User: The target is a bacterial HypC/HybG/HupF family hydrogenase formation chaperone.

Target sequence: MCLTIPKKVIEIRGGGIVVAEDIRGDRQEFKTIVQLEIGDYVATQQNMVIQKMEKEEAEEIFDMINSKGDF

Starting nanobody binder: QVQLVESGGGLVQAGGSLRLSCAASGFTVRDRTMGWYRQAPGKEREFVAAIDNEGGNTYYADSVKGRFTISRDNAKNTVYLQMNSLKPEDTAVYYCAVDDDDPDNREVVTLYWGQGTQVTVSS

A model of the two together, with the target as the first chain:
Amino acid sequence: MCLTIPKKVIEIRGGGIVVAEDIRGDRQEFKTIVQLEIGDYVATQQNMVIQKMEKEEAEEIFDMINSKGDF
Amino acid sequence: QVQLVESGGGLVQAGGSLRLSCAASGFTVRDRTMGWYRQAPGKEREFVAAIDNEGGNTYYADSVKGRFTISRDNAKNTVYLQMNSLKPEDTAVYYCAVDDDDPDNREVVTLYWGQGTQVTVSS
């Protein structure tokens, strides 16, 4: 059972495609049927955005990971 | 004009099965990413399942994995959600969704929703 690590939307390319960046800074294209803007945090499976995450919750997860060490 | 019409909802006993249909018009289902979301009273819509364009990869929420199957029939321009081993917690309005097909919208992702179909699972 894994904690879902949020990714941050950094680019909207149109046609239901976004680019999101993980906590390590790695970028990937994702397909989406979720309403999104740049700056939104998302949960993903493979190459699909499956759900938008609340910003405060996502930032707490990032802070938790960073405060416990580099993962 | 993009339109999505959900059907197949109803009342079913726990452990039963239902098959939802999403008939699409205004676009070809093979070329679009489509999915199902659900909303129980007092809750936000949550992801259930999706099927991506052309590649046919499928995606499921953990709560339905192994019980629900998304598929599409390109000849009928329809996406299905086969729901097996239904539980009372699956009770919700189920919505079909499709990605925005606007390649020029670089500011916001938008999408189209159907009207929804009610699924009620009694214990």
């Amino acid at each position: 059972m894994c904690l879902t690590i949020p990714k941050k939307v950094i680019e909207i390319r149109g046609g239901g495609i976004v680019v999101a960046e993980d906590i390590r800074g790695d970028r990937q294209e994702f397909k989406t049927i979720v309403q999104l803007e740049i700056g939104d945090y998302v949960a993903t499976q493979q190459n699909m955005v499956i759900q938008k995450m609340e910003k405060e919750e996502a930032e707490e997860i990032f802070d938790m990971i960073n405060s416990k060490g580099d993962f | 004009q993009v339109q999505l019409v959900e059907s197949g909802g109803g009342l079913v006993q726990a452990g039963g099965s239902l098959r939802l249909s999403c008939a699409a018009s205004g676009f070809t289902v093979r070329d679009r990413t489509m999915g199902w979301y659900r909303q129980a009273p007092g809750k936000e819509r949550e992801f259930v399942a999706a099927i991506d364009n052309e590649g046919g990869n499928t995606y499921y929420a953990d709560s339905v994995k192994g019980r629900f199957t998304i598929s599409r029939d390109n000849a009928k321009n329809t996406v299905y959600l086969q729901m097996n081993s239904l539980k009372p917690e699956d009770t919700a309005v189920y919505y079909c969704a499709v990605d925005d097909d606007d390649p020029d919208n670089r500011e916001v992702v938008t999408l189209y929703w159907g009207q929804g179909t009610q699924v009620t699972v009694s214990s």

All structures and binding effects here are model predictions, so experiments might show something different.

The first trial is Val98→Met in the binder's CDR3 loop, where valine only grazes target Ile33. Could it give the binder a tighter predicted hold?

Model: No, the predicted hold stays similar. Methionine also just brushes Ile33, so its extra length seems to add little. Nearby, binder Tyr37 moves its hydrogen bond from the backbone of target Ile50 to that of Ile33. The edit is not kept.

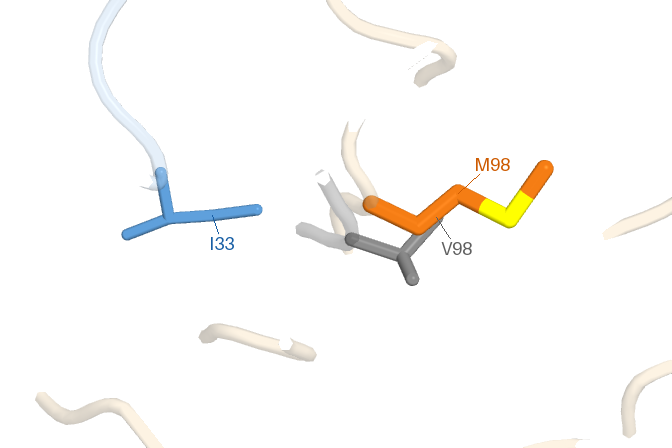
Val98→Met beside target Ile33, with the old side chain in gray, the new one in orange and the target in blue. Here and below, any dashes link polar atoms that lie close in one sampled model; the text counts only contacts that most of the models share.

User: Binder Tyr59, in CDR2, rests against target Gln45, Gln46 and Met48 and hydrogen-bonds to Asn47. Summarise what Tyr59→Arg does to binding.

Model: Binding is predicted to be reduced. The variant has no reliable pose from which to read new contacts. A flexible, charged arginine is probably a poor substitute for a ring that offers both a broad surface and a hydroxyl. Tyr59 stays.

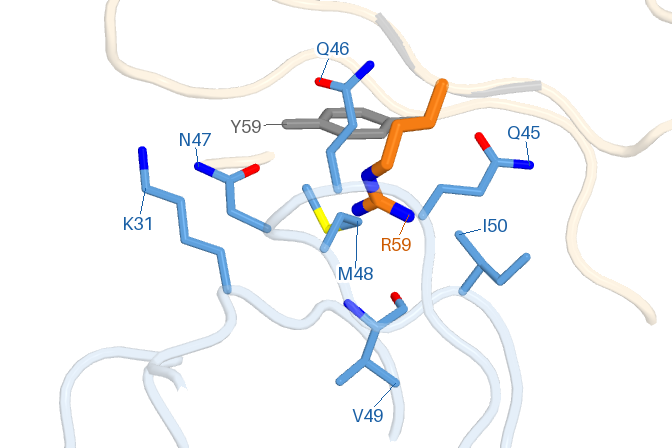
Tyr59→Arg laid onto the earlier design's pose, near target Gln45, Gln46, Asn47 and Met48.

User: Binder Asp100, in CDR3, makes a backbone-to-backbone hydrogen bond with target Gly16. Would Asp100→Leu be expected to bind more weakly than the best design so far, or more strongly?

Model: More weakly, the predictions suggest, so the edit is dropped. The variant cannot be placed with confidence. Leucine has the same backbone groups, so the old contact does not explain the loss; perhaps a greasy side chain suits this stretch of loop poorly.

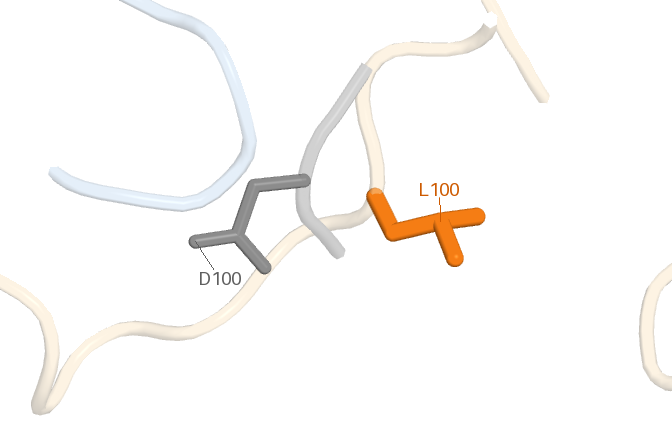
Asp100→Leu laid onto the earlier design's pose, with no target residue close enough to draw.

User: What is your verdict on Asp100→Asn, at that same backbone contact with target Gly16: a help, a hindrance, or neither?

Model: Neither, really, for predicted binding. Asn100 makes no lasting target contact, but neighbouring binder Asp101 now meets target Gly15 and hydrogen-bonds to its backbone. One loop contact may be making up for another. Asp100 stays.

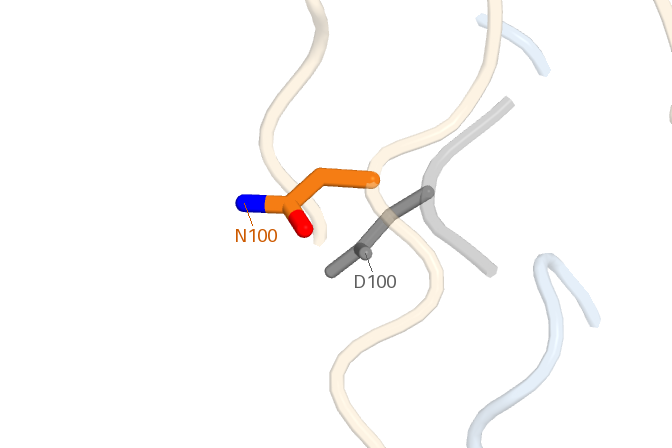
Asp100→Asn, with no target residue within drawing range.

User: Binder Val108, in CDR3, lies against target Glu37. Could Val108→Leu tighten the modelled hold?

Model: No, the modelled hold is much the same. Leucine lies against Glu37 too, and its extra carbon apparently finds little more to cover beside that charged residue. The starting design is still the best design so far.

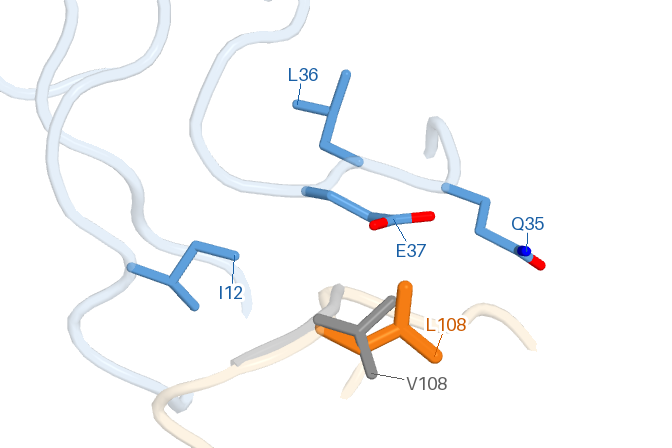
Val108→Leu with target Ile12, Gln35, Leu36 and Glu37.

User: Binder Asp99, in CDR3, only skims target Gly15, Gly16, Thr32 and Ile33. Sum up the binding consequence of Asp99→Pro.

Model: Enhanced binding is predicted. Proline settles against target Gly16 and Ile33. Binder Phe47 also meets Ile33, binder Leu111 gains a backbone hydrogen bond to target Gln35, and binder Tyr37 switches its bond from target Ile50 to Ile33. The nonpolar ring probably suits Ile33 better than a carboxylate does, and it may stiffen the loop. This becomes the best design so far.

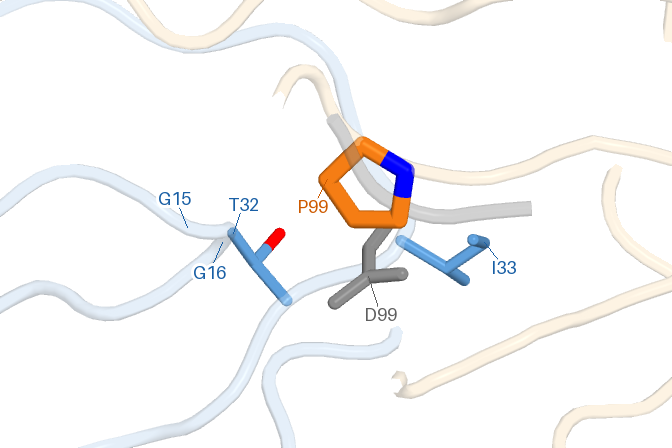
Asp99→Pro with target Gly15, Gly16, Thr32 and Ile33.

User: The next trial combines Asp52→Tyr in CDR2 with Arg106→Leu and Val109→Ile in CDR3. Binder Asp52 forms a salt bridge with target Lys31, and Arg106 grazes target Ile12 and Ile38. Val109 sits against target Ile12, Thr32 and Leu36, pairing backbones with Leu36. Is predicted binding weaker or stronger?

Model: Weaker, most likely, and the prediction gives no dependable pose. Removing the charge that pairs with Lys31 could be costly, as could crowding at binder position 109, but no edit can be singled out. None is kept.

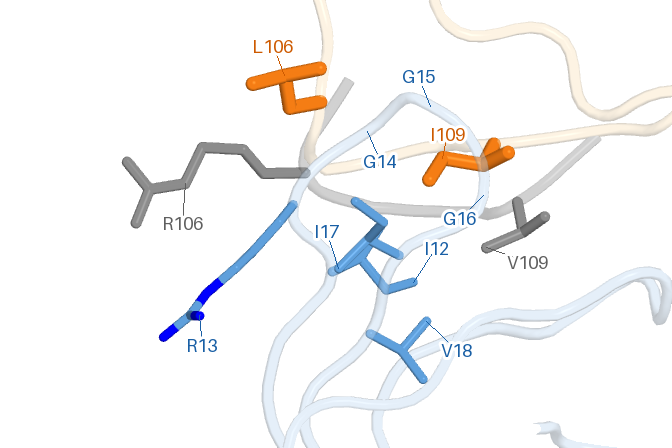
Val109→Ile and Arg106→Leu laid onto the earlier design's pose, beside target Ile12 through Val18.

User: Binder Tyr59 now contacts target Gln45 and Met48, and Asp100 brushes target Gly15 and Gly16. Leu111, in CDR3, lies against target Ile33 and Gln35, with its backbone bonded to the latter. Are Tyr59→Gln, Asp100→Thr and Leu111→Tyr together a help, a hindrance, or neither?

Model: A hindrance to predicted binding, with the new contacts left uncertain. Losing the ring at position 59 or adding a bulky one at 111 might spoil the fit, though this trial cannot separate the causes. All three edits are dropped.

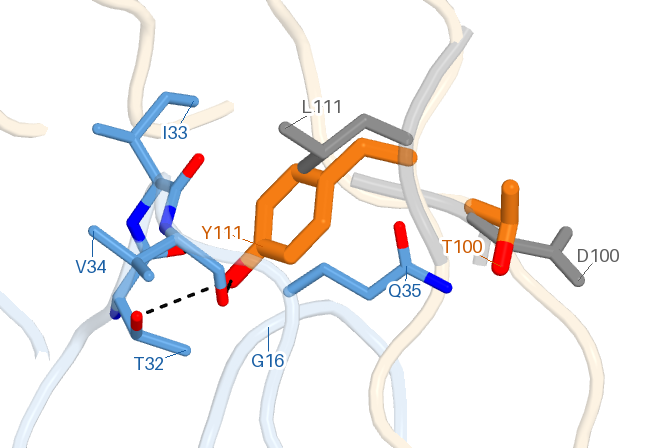
Leu111→Tyr and Asp100→Thr with target Gly16 and Thr32 through Gln35.

User: Binder Pro99 nestles against target Gly16 and Ile33. Could Pro99→Leu give a tighter computed hold?

Model: No, the computed hold is looser, and no clear binding pose emerges. Since leucine is also nonpolar, proline's advantage probably involves its compact shape or its restraint of the backbone. Pro99 stays.

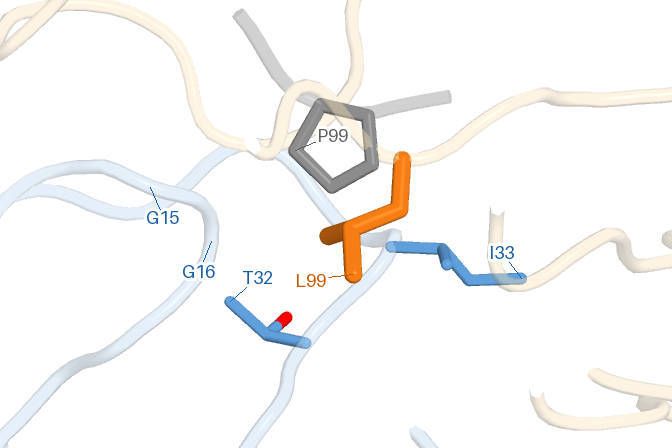
Pro99→Leu with target Gly15, Gly16, Thr32 and Ile33.

User: Binder Asn53, in CDR2, hydrogen-bonds to target Lys31. Summarise the effect of Asn53→Asp.

Model: Predicted binding is essentially unaltered. Asp53 presses against Lys31 and forms a salt bridge, but binder Asp52 loses its own bridge to that lysine, and binder Leu111 loses its bond to target Gln35. The new charge seems merely to relocate an interaction, and it is not kept.

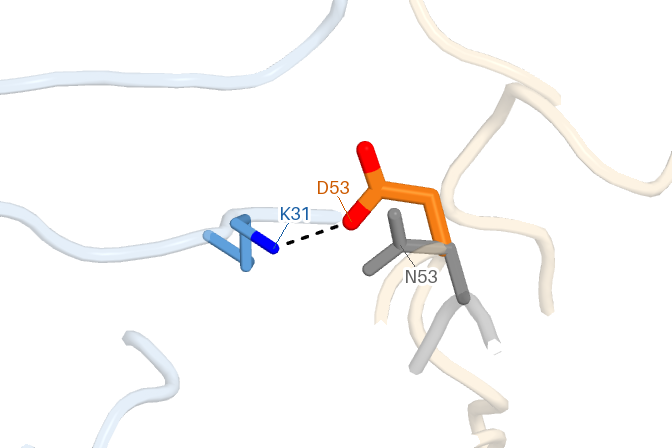
Asn53→Asp beside target Lys31.

User: Now take Met34→Ala in CDR1 with Arg106→Pro and Glu107→Tyr in CDR3. The old contacts are all faint: Met34 with target Ile33, Arg106 with target Ile12 and Ile38, and Glu107 with target Ile12, Leu36, Glu37 and Ile38. Should we expect weaker or stronger binding?

Model: Probably neither; the predictions are roughly equal. Tyr107 leans on target Ile38 and pairs backbones with it, while Ala34 and Pro106 make only glancing contact. Binder Ala50 and Asp101 reach target Ile33 and Gly14 respectively, but binder Leu111 loses its bond to target Gln35. Gains and losses may cancel, and the edits are set aside.

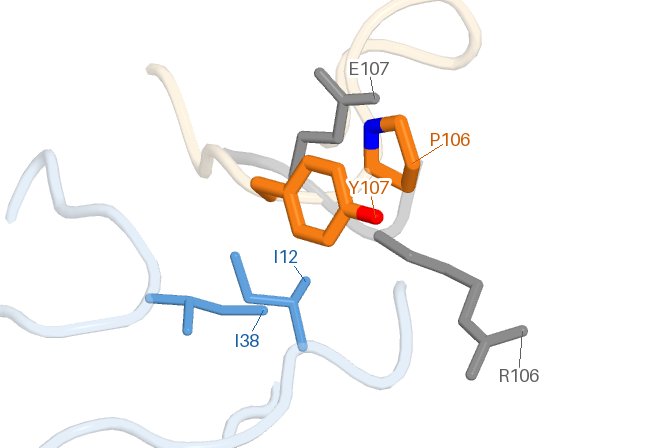
Glu107→Tyr and Arg106→Pro with target Ile12 and Ile38.

User: And your verdict on Glu107→Tyr alone, starting from those same faint contacts around target Ile12 and Ile38?

Model: Neither a help nor a hindrance to modelled binding. The backbone hydrogen bond with Ile38 appears again, so this edit is enough to produce it. It may do little more than replace bonds to water. Glu107 stays.

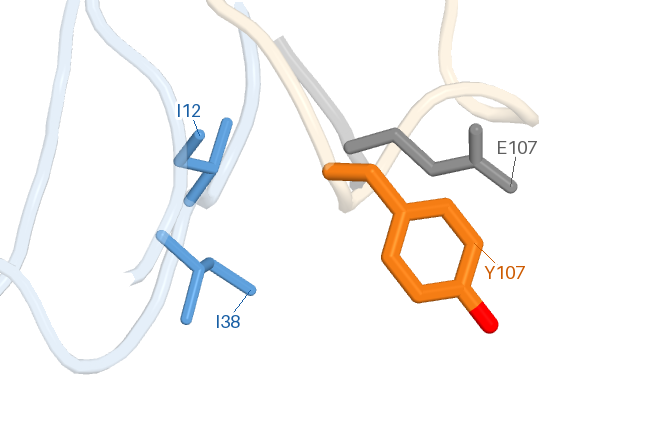
Glu107→Tyr with target Ile12 and Ile38.

User: Binder Asp102, in CDR3, now only skims target Gly14 and Gly15. Could Asp102→Asn tighten the predicted hold?

Model: No, it is predicted to stay similar. Asn102 just brushes Gly14, which suggests that the charge matters little beside these glycines. The edit is not carried forward.

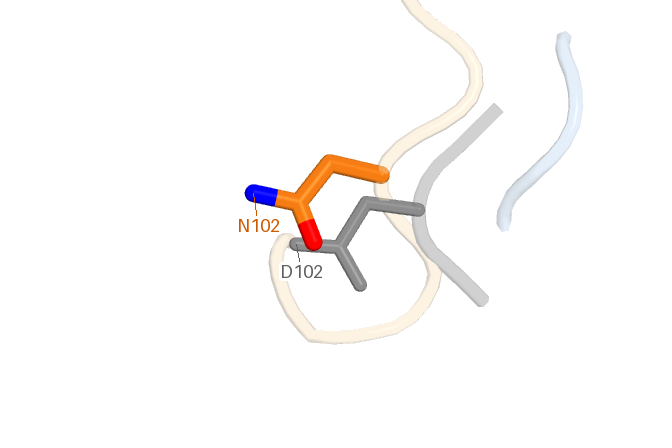
Asp102→Asn, with no target residue near enough to show.

User: Binder Gly35, in CDR1, grazes target Ile33. Asp100 lightly touches target Gly15 and Gly16, as Glu107 does target Ile12 and Leu36 through Ile38. Summarise the consequence of combining Gly35→Asn, Asp100→Asn and Glu107→Arg.

Model: Predicted binding is greatly reduced, with no trustworthy pose. Asp100→Asn is tolerated alone in the starting design, so suspicion falls on the other edits or the combination. There may be no room for a side chain at binder position 35, but the trial does not isolate that. None is kept.

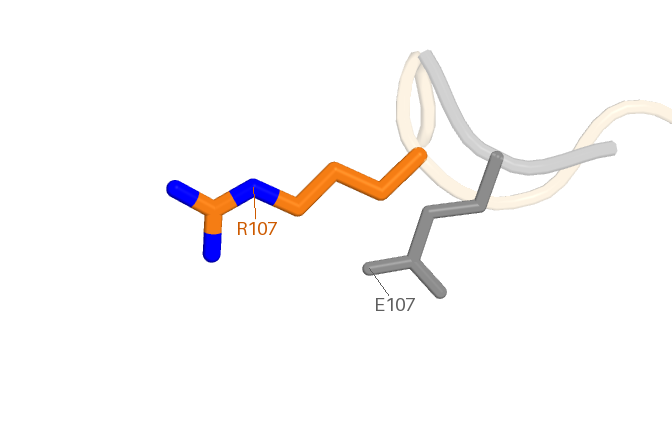
Glu107→Arg laid onto the earlier design's pose, with no target residue close enough to draw.

User: Binder Leu111 rests on target Ile33 and Gln35, and its backbone bonds to Gln35. Would Leu111→Thr be expected to bind more weakly or more strongly than the best design so far?

Model: Much more strongly, according to the predictions. Threonine still touches target Ile33 and hydrogen-bonds to the backbones of Ile33 and Gln35. Binder Tyr37 meets target Val34 and returns its bond to target Ile50. A short side chain with a hydroxyl can probably satisfy this loop's backbone, as leucine cannot. That seems to outweigh some lost packing by binder Phe47 and Val109, and the approach of binder Glu44 to the like-charged target Glu54. Thr111 joins Pro99 in the best design so far.

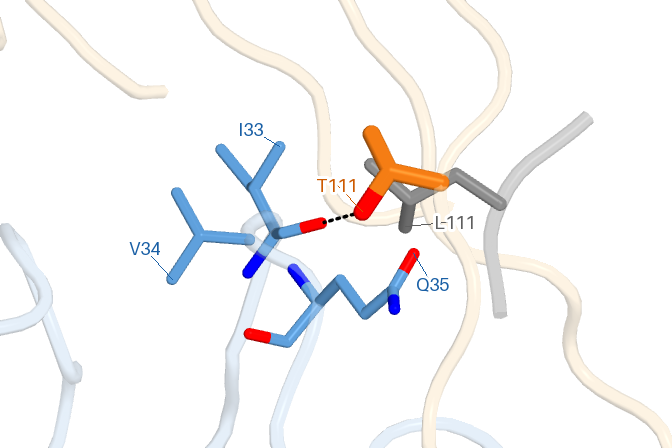
Leu111→Thr with target Ile33, Val34 and Gln35.

User: In this design, binder Tyr59 covers target Gln46 and Met48 and hydrogen-bonds to Asn47. Is Tyr59→Gly a help, a hindrance, or neither?

Model: A hindrance to computed binding. Glycine scarcely reaches target Gln45 and Ile50, and binder Tyr37 loses its bond to Ile50. Binder Phe47 and Ala50 gain contact with target Ile33, but apparently cannot make up for the missing ring and hydroxyl. Tyr59 stays.

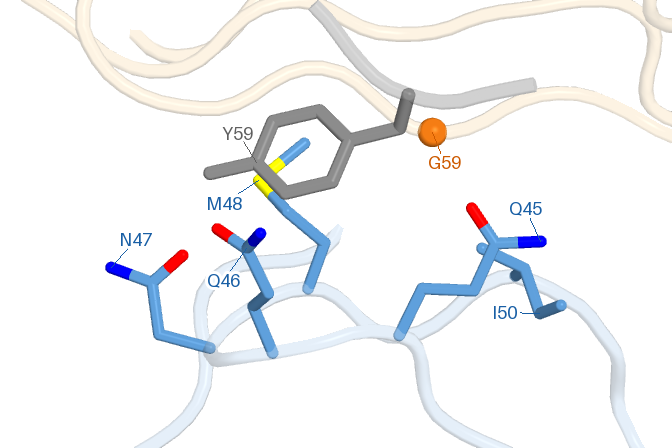
Tyr59→Gly with target Gln45, Gln46, Asn47, Met48 and Ile50.

User: Binder Thr33, in CDR1, sits against target Ile33 and Met48. In CDR3, Asn105 skims target Ile12, Arg13 and Gly14, and Thr110 grazes target Gln35. Could Thr33→Asn, Asn105→Ala and Thr110→Tyr together tighten the predicted hold?

Model: Yes, a tighter hold is predicted. Asn33 contacts target Lys31 and Met48 and hydrogen-bonds to the backbone of target Thr32. Ala105 pairs backbones with target Gly14, and Tyr110 lies against target Gln35. These additions plausibly outweigh some lost packing on target Ile33 and Arg13, although no single edit can take the credit. All three are kept.

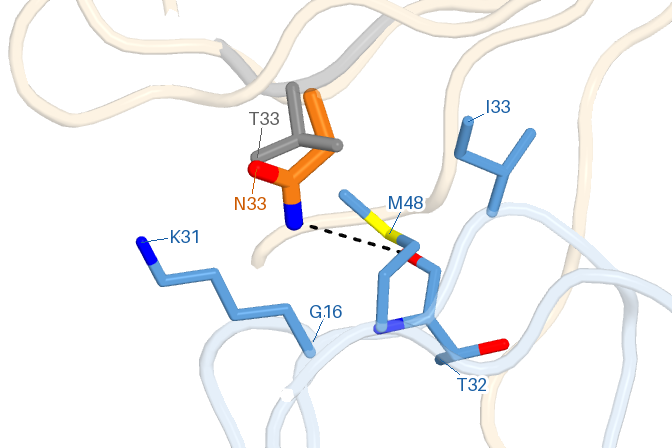
Thr33→Asn with target Gly16, Lys31, Thr32, Ile33 and Met48.

User: Which design is best overall?

Model: The one carrying Thr33→Asn, Asp99→Pro, Asn105→Ala, Thr110→Tyr and Leu111→Thr. It is predicted to bind far better than the start, with a confidently modelled interface.

Final sequence: QVQLVESGGGLVQAGGSLRLSCAASGFTVRDRNMGWYRQAPGKEREFVAAIDNEGGNTYYADSVKGRFTISRDNAKNTVYLQMNSLKPEDTAVYYCAVPDDDPDAREVVYTYWGQGTQVTVSS

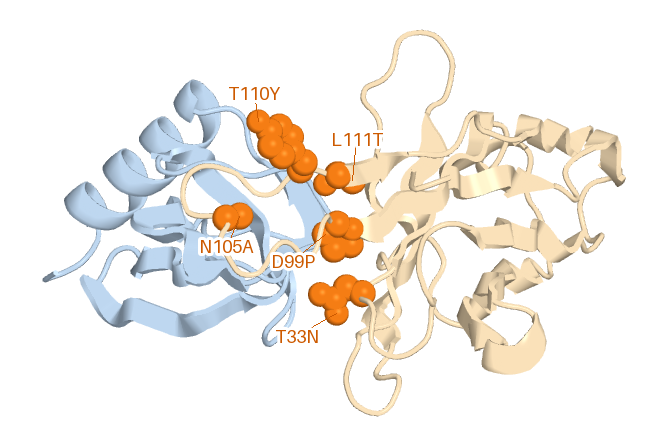
The whole final complex, with the target in pale blue, the binder in pale orange and the side chains that differ from the start as orange spheres.

User: What does this target want from a binder?

Model: The predictions favor a close fit along the target loop from Thr32 to Glu37. The clearest preferences are for a compact, rigid proline at binder position 99 and a small threonine at 111 that bonds to the target's backbone. Binder Val109 adds nonpolar contact and backbone pairing, while Asn33, Ala105 and Tyr110 are supported only as a group.

They also favor the ring and hydroxyl of binder Tyr59 over target Gln45 through Met48. Acidic and polar CDR2 side chains surround target Lys31, and framework Tyr37 and Phe47 meet target Ile50, though no trial tests that aromatic pair.

The predictions argue against replacing binder Tyr59, putting leucine at 99 or 100, and especially combining Gly35→Asn, Asp100→Asn and Glu107→Arg. Extra bulk at 98, 107 or 108 brings no clear predicted gain, nor does a salt bridge that simply displaces another.